A phenylalanine on a helix sits at the heart of this site, with a tyrosine and an aspartate close by. The target is a DNA binding HTH domain-containing protein from Hyphomonas beringensis, possibly just one domain of it, and the binder is a nanobody. All structures and binding effects described here are computed, and none has been tested by experiment.

Target sequence: MEAISPIPIKDESGELRALQDVERDILQYAIDFYDGHMSEVSRRLGIGRSTLYRKVREYDLDVRAEREAS

Starting nanobody: QVQLVESGGGSVQAGGSLRLSCAASGYTLSNHIVAWFRQAPGKGDERVAVIASAFGLTNYADSVKGRFTISQDNAKNTVYLQMNSLKPEDTALYYCASLKYGPGRRTPPNWGQGTQVTVSS

This is the structural model for those sequences.
């Protein structure tokens, strides 16, 4: 499925991107948009929490958890 | 040079309203996630609102839902936070951040320096 906005499914040469690269970008966006609240990300994307955490590890995603006082 | 600058803070009595602005220069906010954070003395940062206008999405912290509204004016390259029904516990330094999204290496957020909001009872 084509991204509605600036997460493209094609690379600069016009070829389809690898599916995992598109998924990685979508997951990273969702984590950022929901401020690292993984239950919201899981619910919104329709994937289980354990699957989400596995993908975070597999894709080396950044979980933005900068909500704590230093 | 890129900058993100907040304005509109000040002092107001409980029940009052303020509108904060977060203006970007040197880059365009339309392909960024833009969020408002606040930091009260002795507390950690709280993200109070976020907008991703390219997707038409907004989200709010439960503590401000129904009282705060985030919006974006791409022609002015500015994000706003309308704060209504203000309470003393809303007193904080409010600052915005923007984060570009999309393919490629993830870049660090751009952060503003903040604008003080003080709500007295």
């Amino acid at each position: 499925m084509e991204a509605i906005s600036p997460i493209p499914i094609k690379d600069e040469s016009g070829e389809l991107r690898a599916l995992q690269d598109v998924e990685r970008d979508i997951l990273q966006y969702a984590i950022d948009f929901y401020d690292g609240h993984m239950s919201e990300v899981s619910r919104r994307l329709g994937i289980g929490r354990s699957t989400l955490y596995r993908k975070v590890r597999e894709y080396d995603l950044d979980v933005r958890a900068e909500r704590e006082a230093s | 040079q890129v900058q993100l600058v907040e304005s509109g803070g000040g002092s107001v009595q409980a029940g009052g309203s303020l509108r904060l602005s977060c203006a970007a220069s040197g880059y365009t906010l339309s392909n960024h996630i833009v969020a408002w954070f606040r930091q009260a003395p002795g507390k950690g940062d709280e993200r109070v609102a976020v907008i991703a206008s390219a997707f038409g999405l907004t989200n709010y912290a439960d503590s401000v839902k129904g009282r705060f509204t985030i919006s974006q004016d791409n022609a002015k390259n500015t994000v706003y936070l309308q704060m209504n029904s203000l309470k003393p516990e809303d007193t904080a330094l409010y600052y915005c951040a923007s984060l570009k999204y999309g393919p490629g290496r993830r870049t660090p957020p751009n952060w503003g320096q903040g604008t003080q909001v003080t709500v007295s009872s």

Residues are numbered sequentially along each chain, without an antibody scheme. In the starting model, the nanobody surrounds target F33 with I33 from CDR1 and V50, A52, L57 and N59 from CDR2. Its F55 and Y101 each span target Y29 on the helix and P6 on the N-terminal loop, while its R106 forms salt bridges with target D32 and D62. Each mutant is made from the running best, initially this design, and compared with it.

P103A, in CDR3, is predicted to weaken binding. The proline rests against target P8 and R17, whereas the alanine mutant cannot be placed on the target with confidence. Proline's ring both supplies a packing surface and restricts the backbone, and either role may matter here.

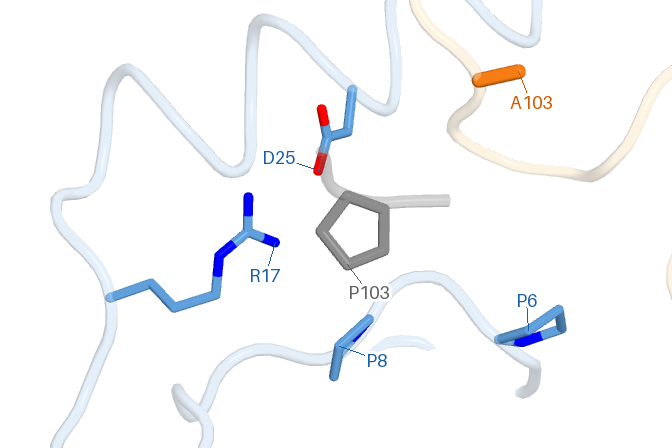
P103A laid onto the earlier design's pose, with the old side chain gray, the new one orange and target P6, P8, R17 and D25 blue. Here and below, any dashes link polar atoms that lie close in one sampled model; the text counts only contacts that most of the models share.

A54I/P103S, which alters CDR2 and CDR3 together, is inferior by the score. Beforehand, A54 touches target P6 and P103 meets target P8 and R17; afterward, the model finds no reliable binding arrangement. Losing the proline is again a plausible cause, but the bulkier isoleucine could contribute.

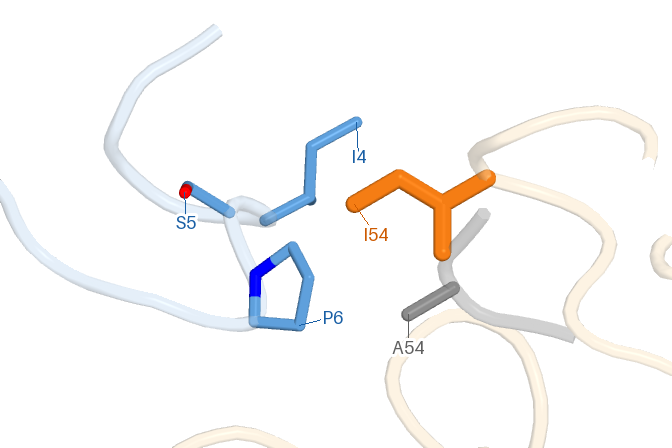
A54I beside target I4, S5 and P6.

The CDR3 pair L99I/P108G is predicted to strengthen binding greatly. Residue 99 lies against target D32 as either leucine or isoleucine, and residue 108 has no lasting contact in either form. However, the nanobody shifts on the target, and its Y101 now packs against D32 and hydrogen bonds to it. Altered branching at 99 or a freer backbone at 108 may let the loop settle differently, though their effects cannot be separated. This mutant becomes the running best.

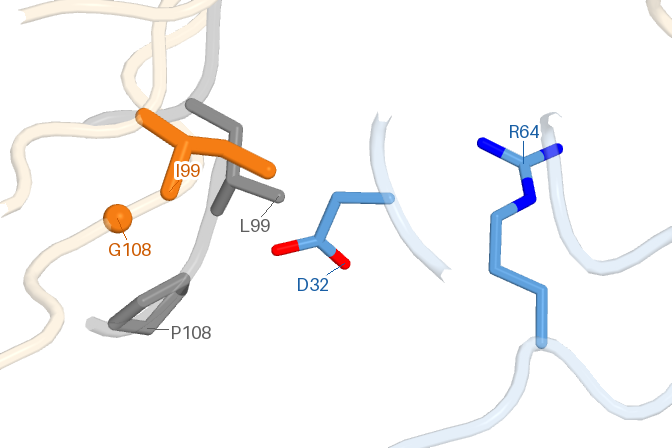
L99I/P108G with target D32 and R64.

The calculation favors I33M, in CDR1. Methionine touches the same target residues as isoleucine, Y29, D32 and F33, while the nanobody's I99 loses its contact with D32. The contacts alone do not explain the gain, although a flexible, unbranched chain may fit the aromatic rings more comfortably. I33M is carried forward.

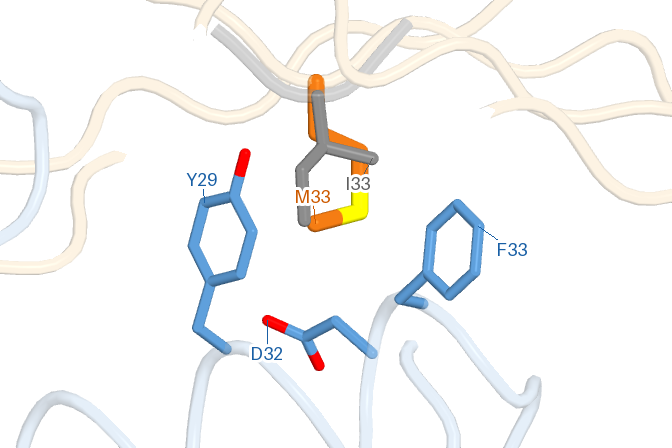
I33M against target Y29, D32 and F33.

N31F, also in CDR1, leaves predicted binding about the same. In the running best, the asparagine hydrogen bonds to the backbone of target I4, and phenylalanine replaces that bond with packing against the same residue. The two interactions may be of similar worth, and the mutation is not kept.

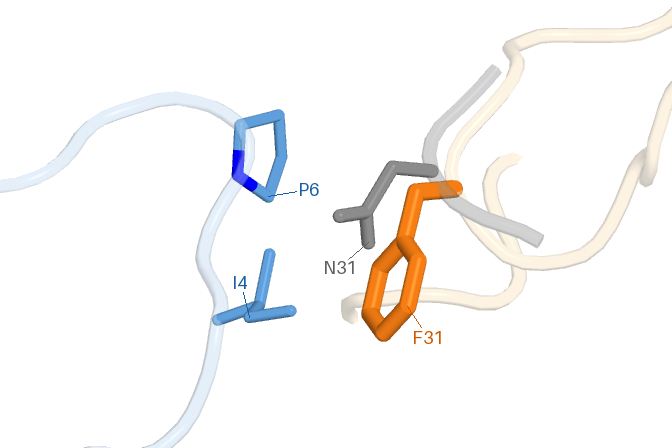
N31F near target I4 and P6.

With A52I in CDR2, the nanobody is far less likely to bind, by the model. Isoleucine meets target Y29 and F33 just as alanine does, but other contacts change. Binder F55 leaves target I7, Y101 leaves target P6, and the backbone of G104 loses a hydrogen bond to target D25. New contacts from Y101 to target Q28 and from P103 to target D11 apparently do not compensate. The extra bulk probably pushes the nanobody out of its close fit.

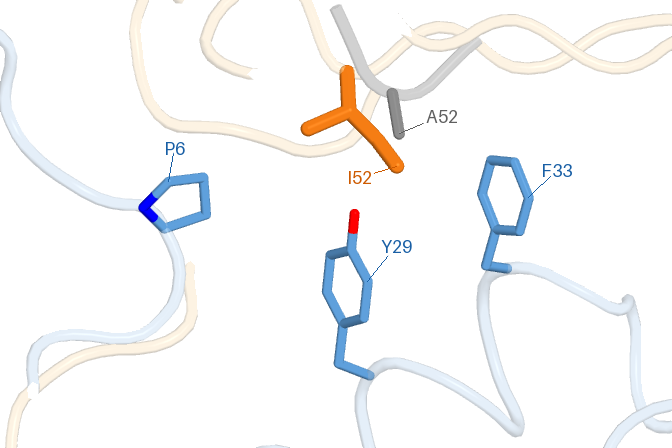
A52I with target P6, Y29 and F33.

A52T puts a smaller, polar side chain at the same position and is disfavored by the calculation. Threonine keeps the contacts with target Y29 and F33, and it causes the same gains and losses elsewhere as isoleucine. Both residues branch next to the backbone, so even modest added width seems hard to accommodate here.

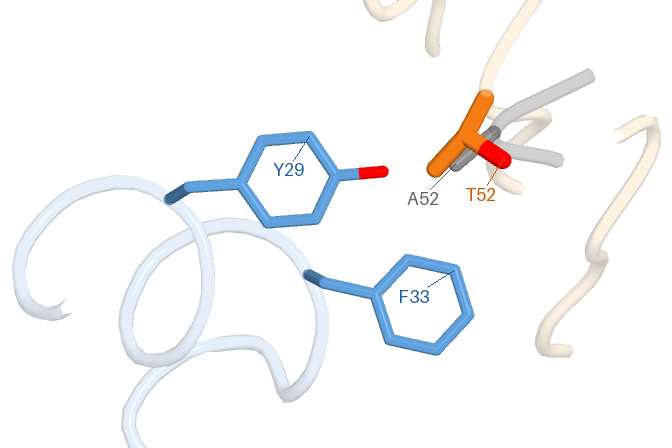
A52T next to target Y29 and F33.

Back in CDR1, N31V is roughly level with the running best by the score. Valine gives up the hydrogen bond to the backbone of target I4 and leans on that residue instead. Amide, aromatic and small branched side chains all fare alike, which suggests a tolerant position. The asparagine stays.

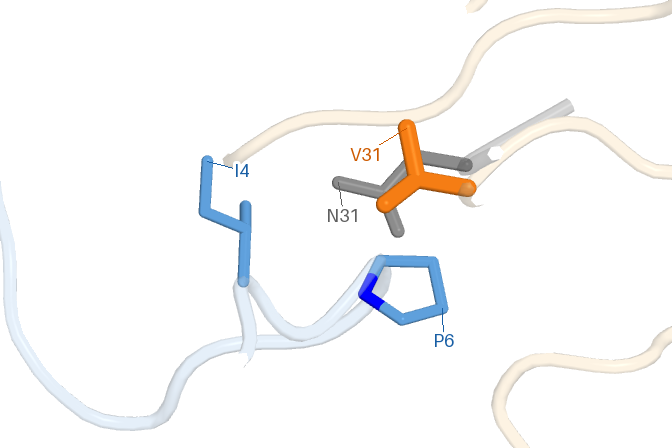
N31V alongside target I4 and P6.

V50L, in CDR2, is predicted to diminish binding sharply. Leucine still touches target F33, but binder A52 loses both target Y29 and F33, and Y101 loses target P6. One added carbon may be enough to hold the helix away from the neighboring side chains. A mutation can preserve its own contact while disrupting those around it.

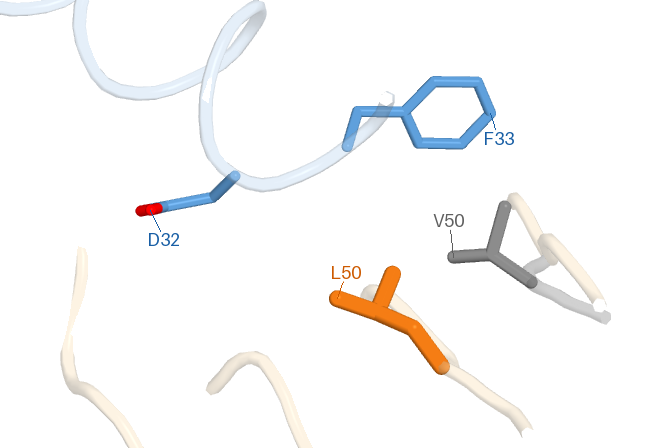
V50L near target D32 and F33.

F55W/G104Y, spanning CDR2 and CDR3, is inferior by the score. Tryptophan retains target P6 and Y29 but loses the contact that phenylalanine makes with I7. At 104, the backbone hydrogen bond moves from target D25 to R24, and the tyrosine reaches target D11. The backbone of P103 also gains a hydrogen bond to target R17. These new interactions seem not to repay the loss of the original fit, though either mutation could be responsible.

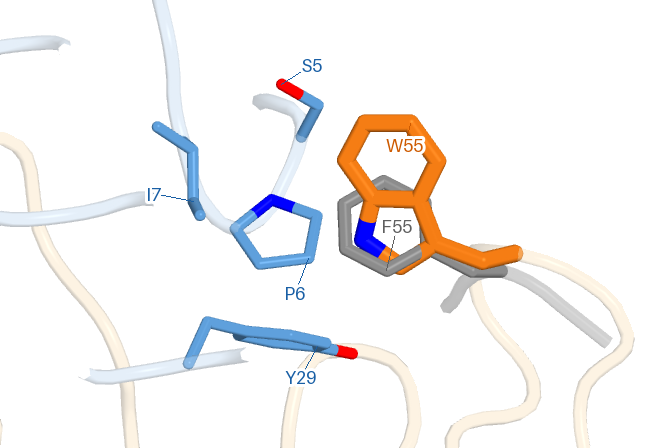
F55W among target S5, P6, I7 and Y29.

The calculation strongly disfavors A52L. Of alanine's target partners, leucine keeps Y29 and loses F33. Binder F55 slides from target I7 and Y29 to I4 and S5, A54 parts from target P6, and Y101 picks up target I7. Every replacement tried at 52 is larger than alanine, and the bulkiest cost the most, so limited room is the likeliest explanation.

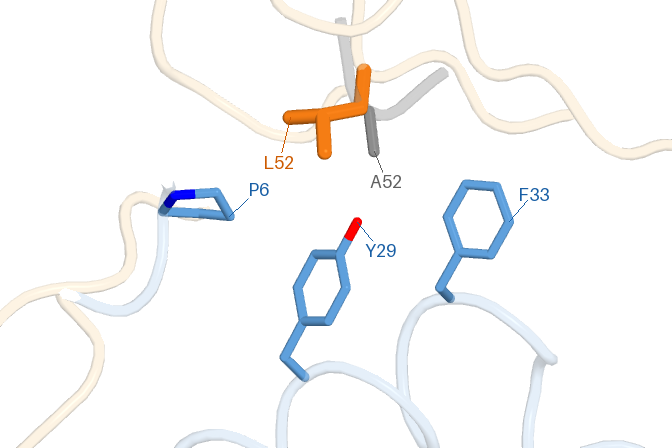
A52L beside target P6, Y29 and F33.

P103D/P109I, both in CDR3, is predicted to weaken binding. Where proline sits against target P8 and R17, aspartate only grazes R17 and D25, and binder Y101 trades target P6 for Q28. Residue 109 makes no stable contact before or after. The aspartate forms no salt bridge with R17, perhaps because acidic D25 is also near. The result agrees with the earlier losses of P103, although P109I may play a part.

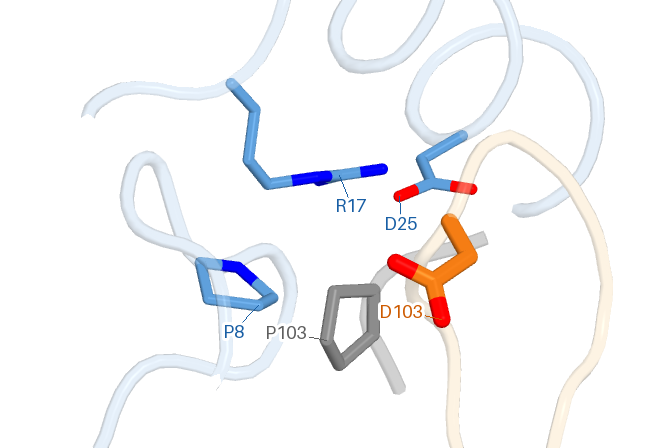
P103D with target P8, R17 and D25.

By the model, L57G in CDR2 makes the nanobody less likely to bind. Leucine covers part of target F33, which glycine hardly reaches, and binder F55 also loses target I7. Removing the side chain probably leaves the aromatic ring less well buried.

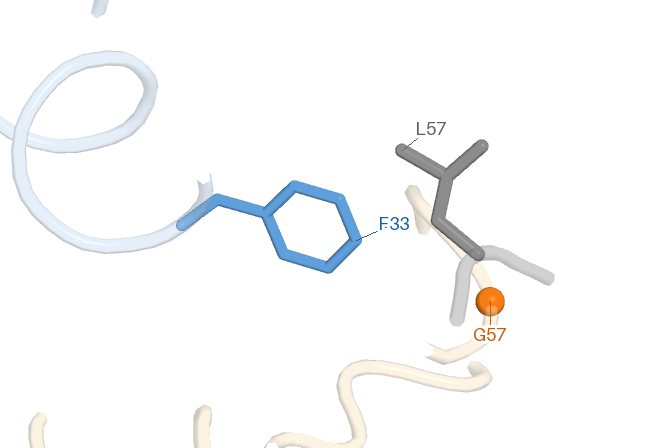
L57G next to target F33.

A54L/R106D, in CDR2 and CDR3, is predicted to diminish binding. Leucine keeps target P6 and adds I4. Aspartate, however, has no steady partner, whereas arginine lies along target Q28 and D62 and pairs its charge with D32 and D62. Elsewhere, binder F55, Y101 and P103 lose target I7, P6 and P8 respectively, as CDR3 gains contacts with target D11, D25 and Q28. Reversing a charge beside an acidic patch is a likely cost, but it is not tested alone.

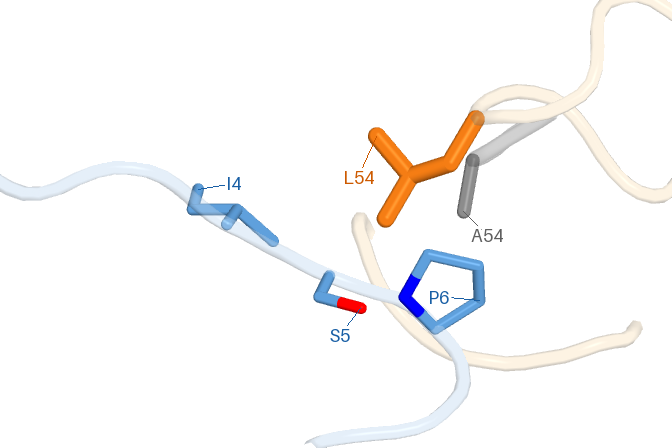
A54L near target I4, S5 and P6.

G102E/R105L, in CDR3, is superior by the score. Glycine 102 brushes target P6, P8 and D25, and glutamate keeps only faint contact with P6 and D25. At 105, arginine's marginal contact with target D25 gives way to a leucine with no consistent partner. These contacts do not explain the gain, and neither mutation can be credited alone. Both join the running best.

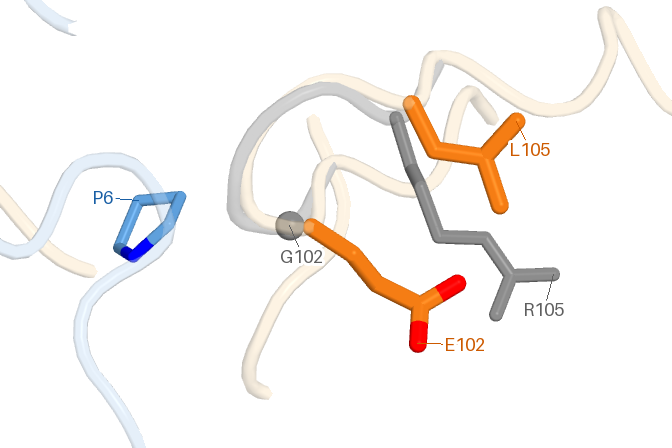
G102E/R105L with target P6.

M33F/A54Y, in CDR1 and CDR2, is predicted to weaken binding greatly. The new phenylalanine meets target Y29, D32 and F33, as methionine does, and the tyrosine extends alanine's contact with target P6 to A3, I4 and S5. A rigid ring may fit poorly against the helix, or the tyrosine may crowd the loop, but the contacts do not settle the cause. Neither mutation is kept.

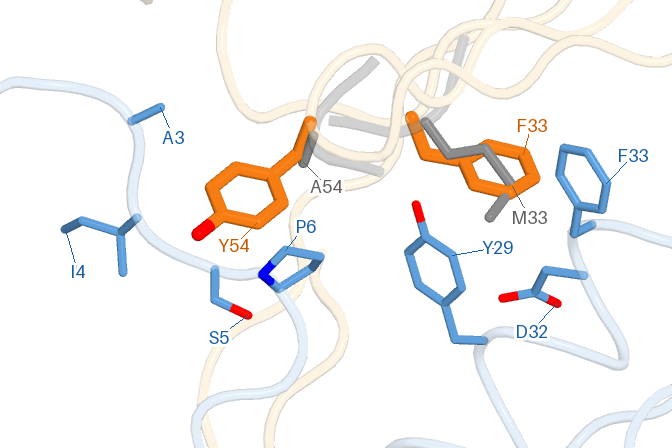
M33F/A54Y with target A3, I4, S5, P6, Y29, D32 and F33.

The best design overall carries I33M/L99I/G102E/R105L/P108G. It is far superior to the starting nanobody by the score, and its interface is predicted with moderate confidence.

Final nanobody: QVQLVESGGGSVQAGGSLRLSCAASGYTLSNHMVAWFRQAPGKGDERVAVIASAFGLTNYADSVKGRFTISQDNAKNTVYLQMNSLKPEDTALYYCASIKYEPGLRTGPNWGQGTQVTVSS

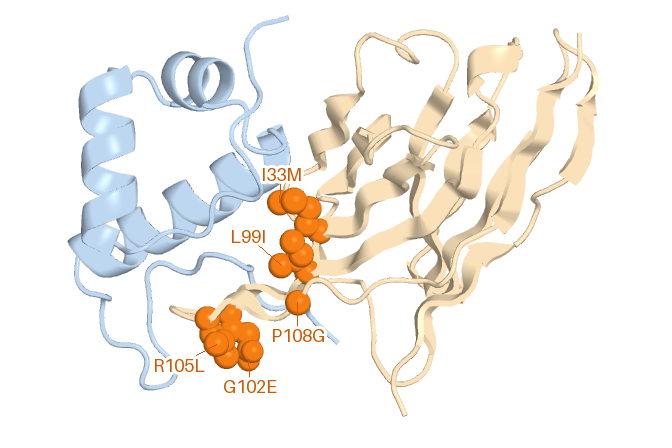
The final complex, with the target pale blue, the nanobody pale orange and the side chains that differ from the start as orange spheres.

Against this target, the predictions favor a closely fitted, mostly nonpolar surface around Y29 and F33. On the nanobody, that means flexible methionine at 33, valine at 50, small alanine at 52 and leucine at 57, with N59 alongside. The target's N-terminal loop is best met by A54, F55 and P103, and every mutant lacking that proline is disfavored.

The favored designs also give the target's aspartates polar partners. Binder Y101 hydrogen bonds to target D32, the backbone of G104 bonds to target D25, and positively charged R106 bridges target D32 and D62. Framework R47, never varied, hydrogen bonds to the target backbone at D32 and F33. The CDR3 pairs I99 with G108 and E102 with L105 are favored despite little direct contact, while binder position 31 appears tolerant.

The predictions argue most clearly against enlarging binder positions 50 and 52, stripping the side chain from 57, or replacing P103. On the weaker evidence of paired mutations, they also discourage an aromatic ring at 33, added bulk at 54, 55 or 104, and a negative charge at 106.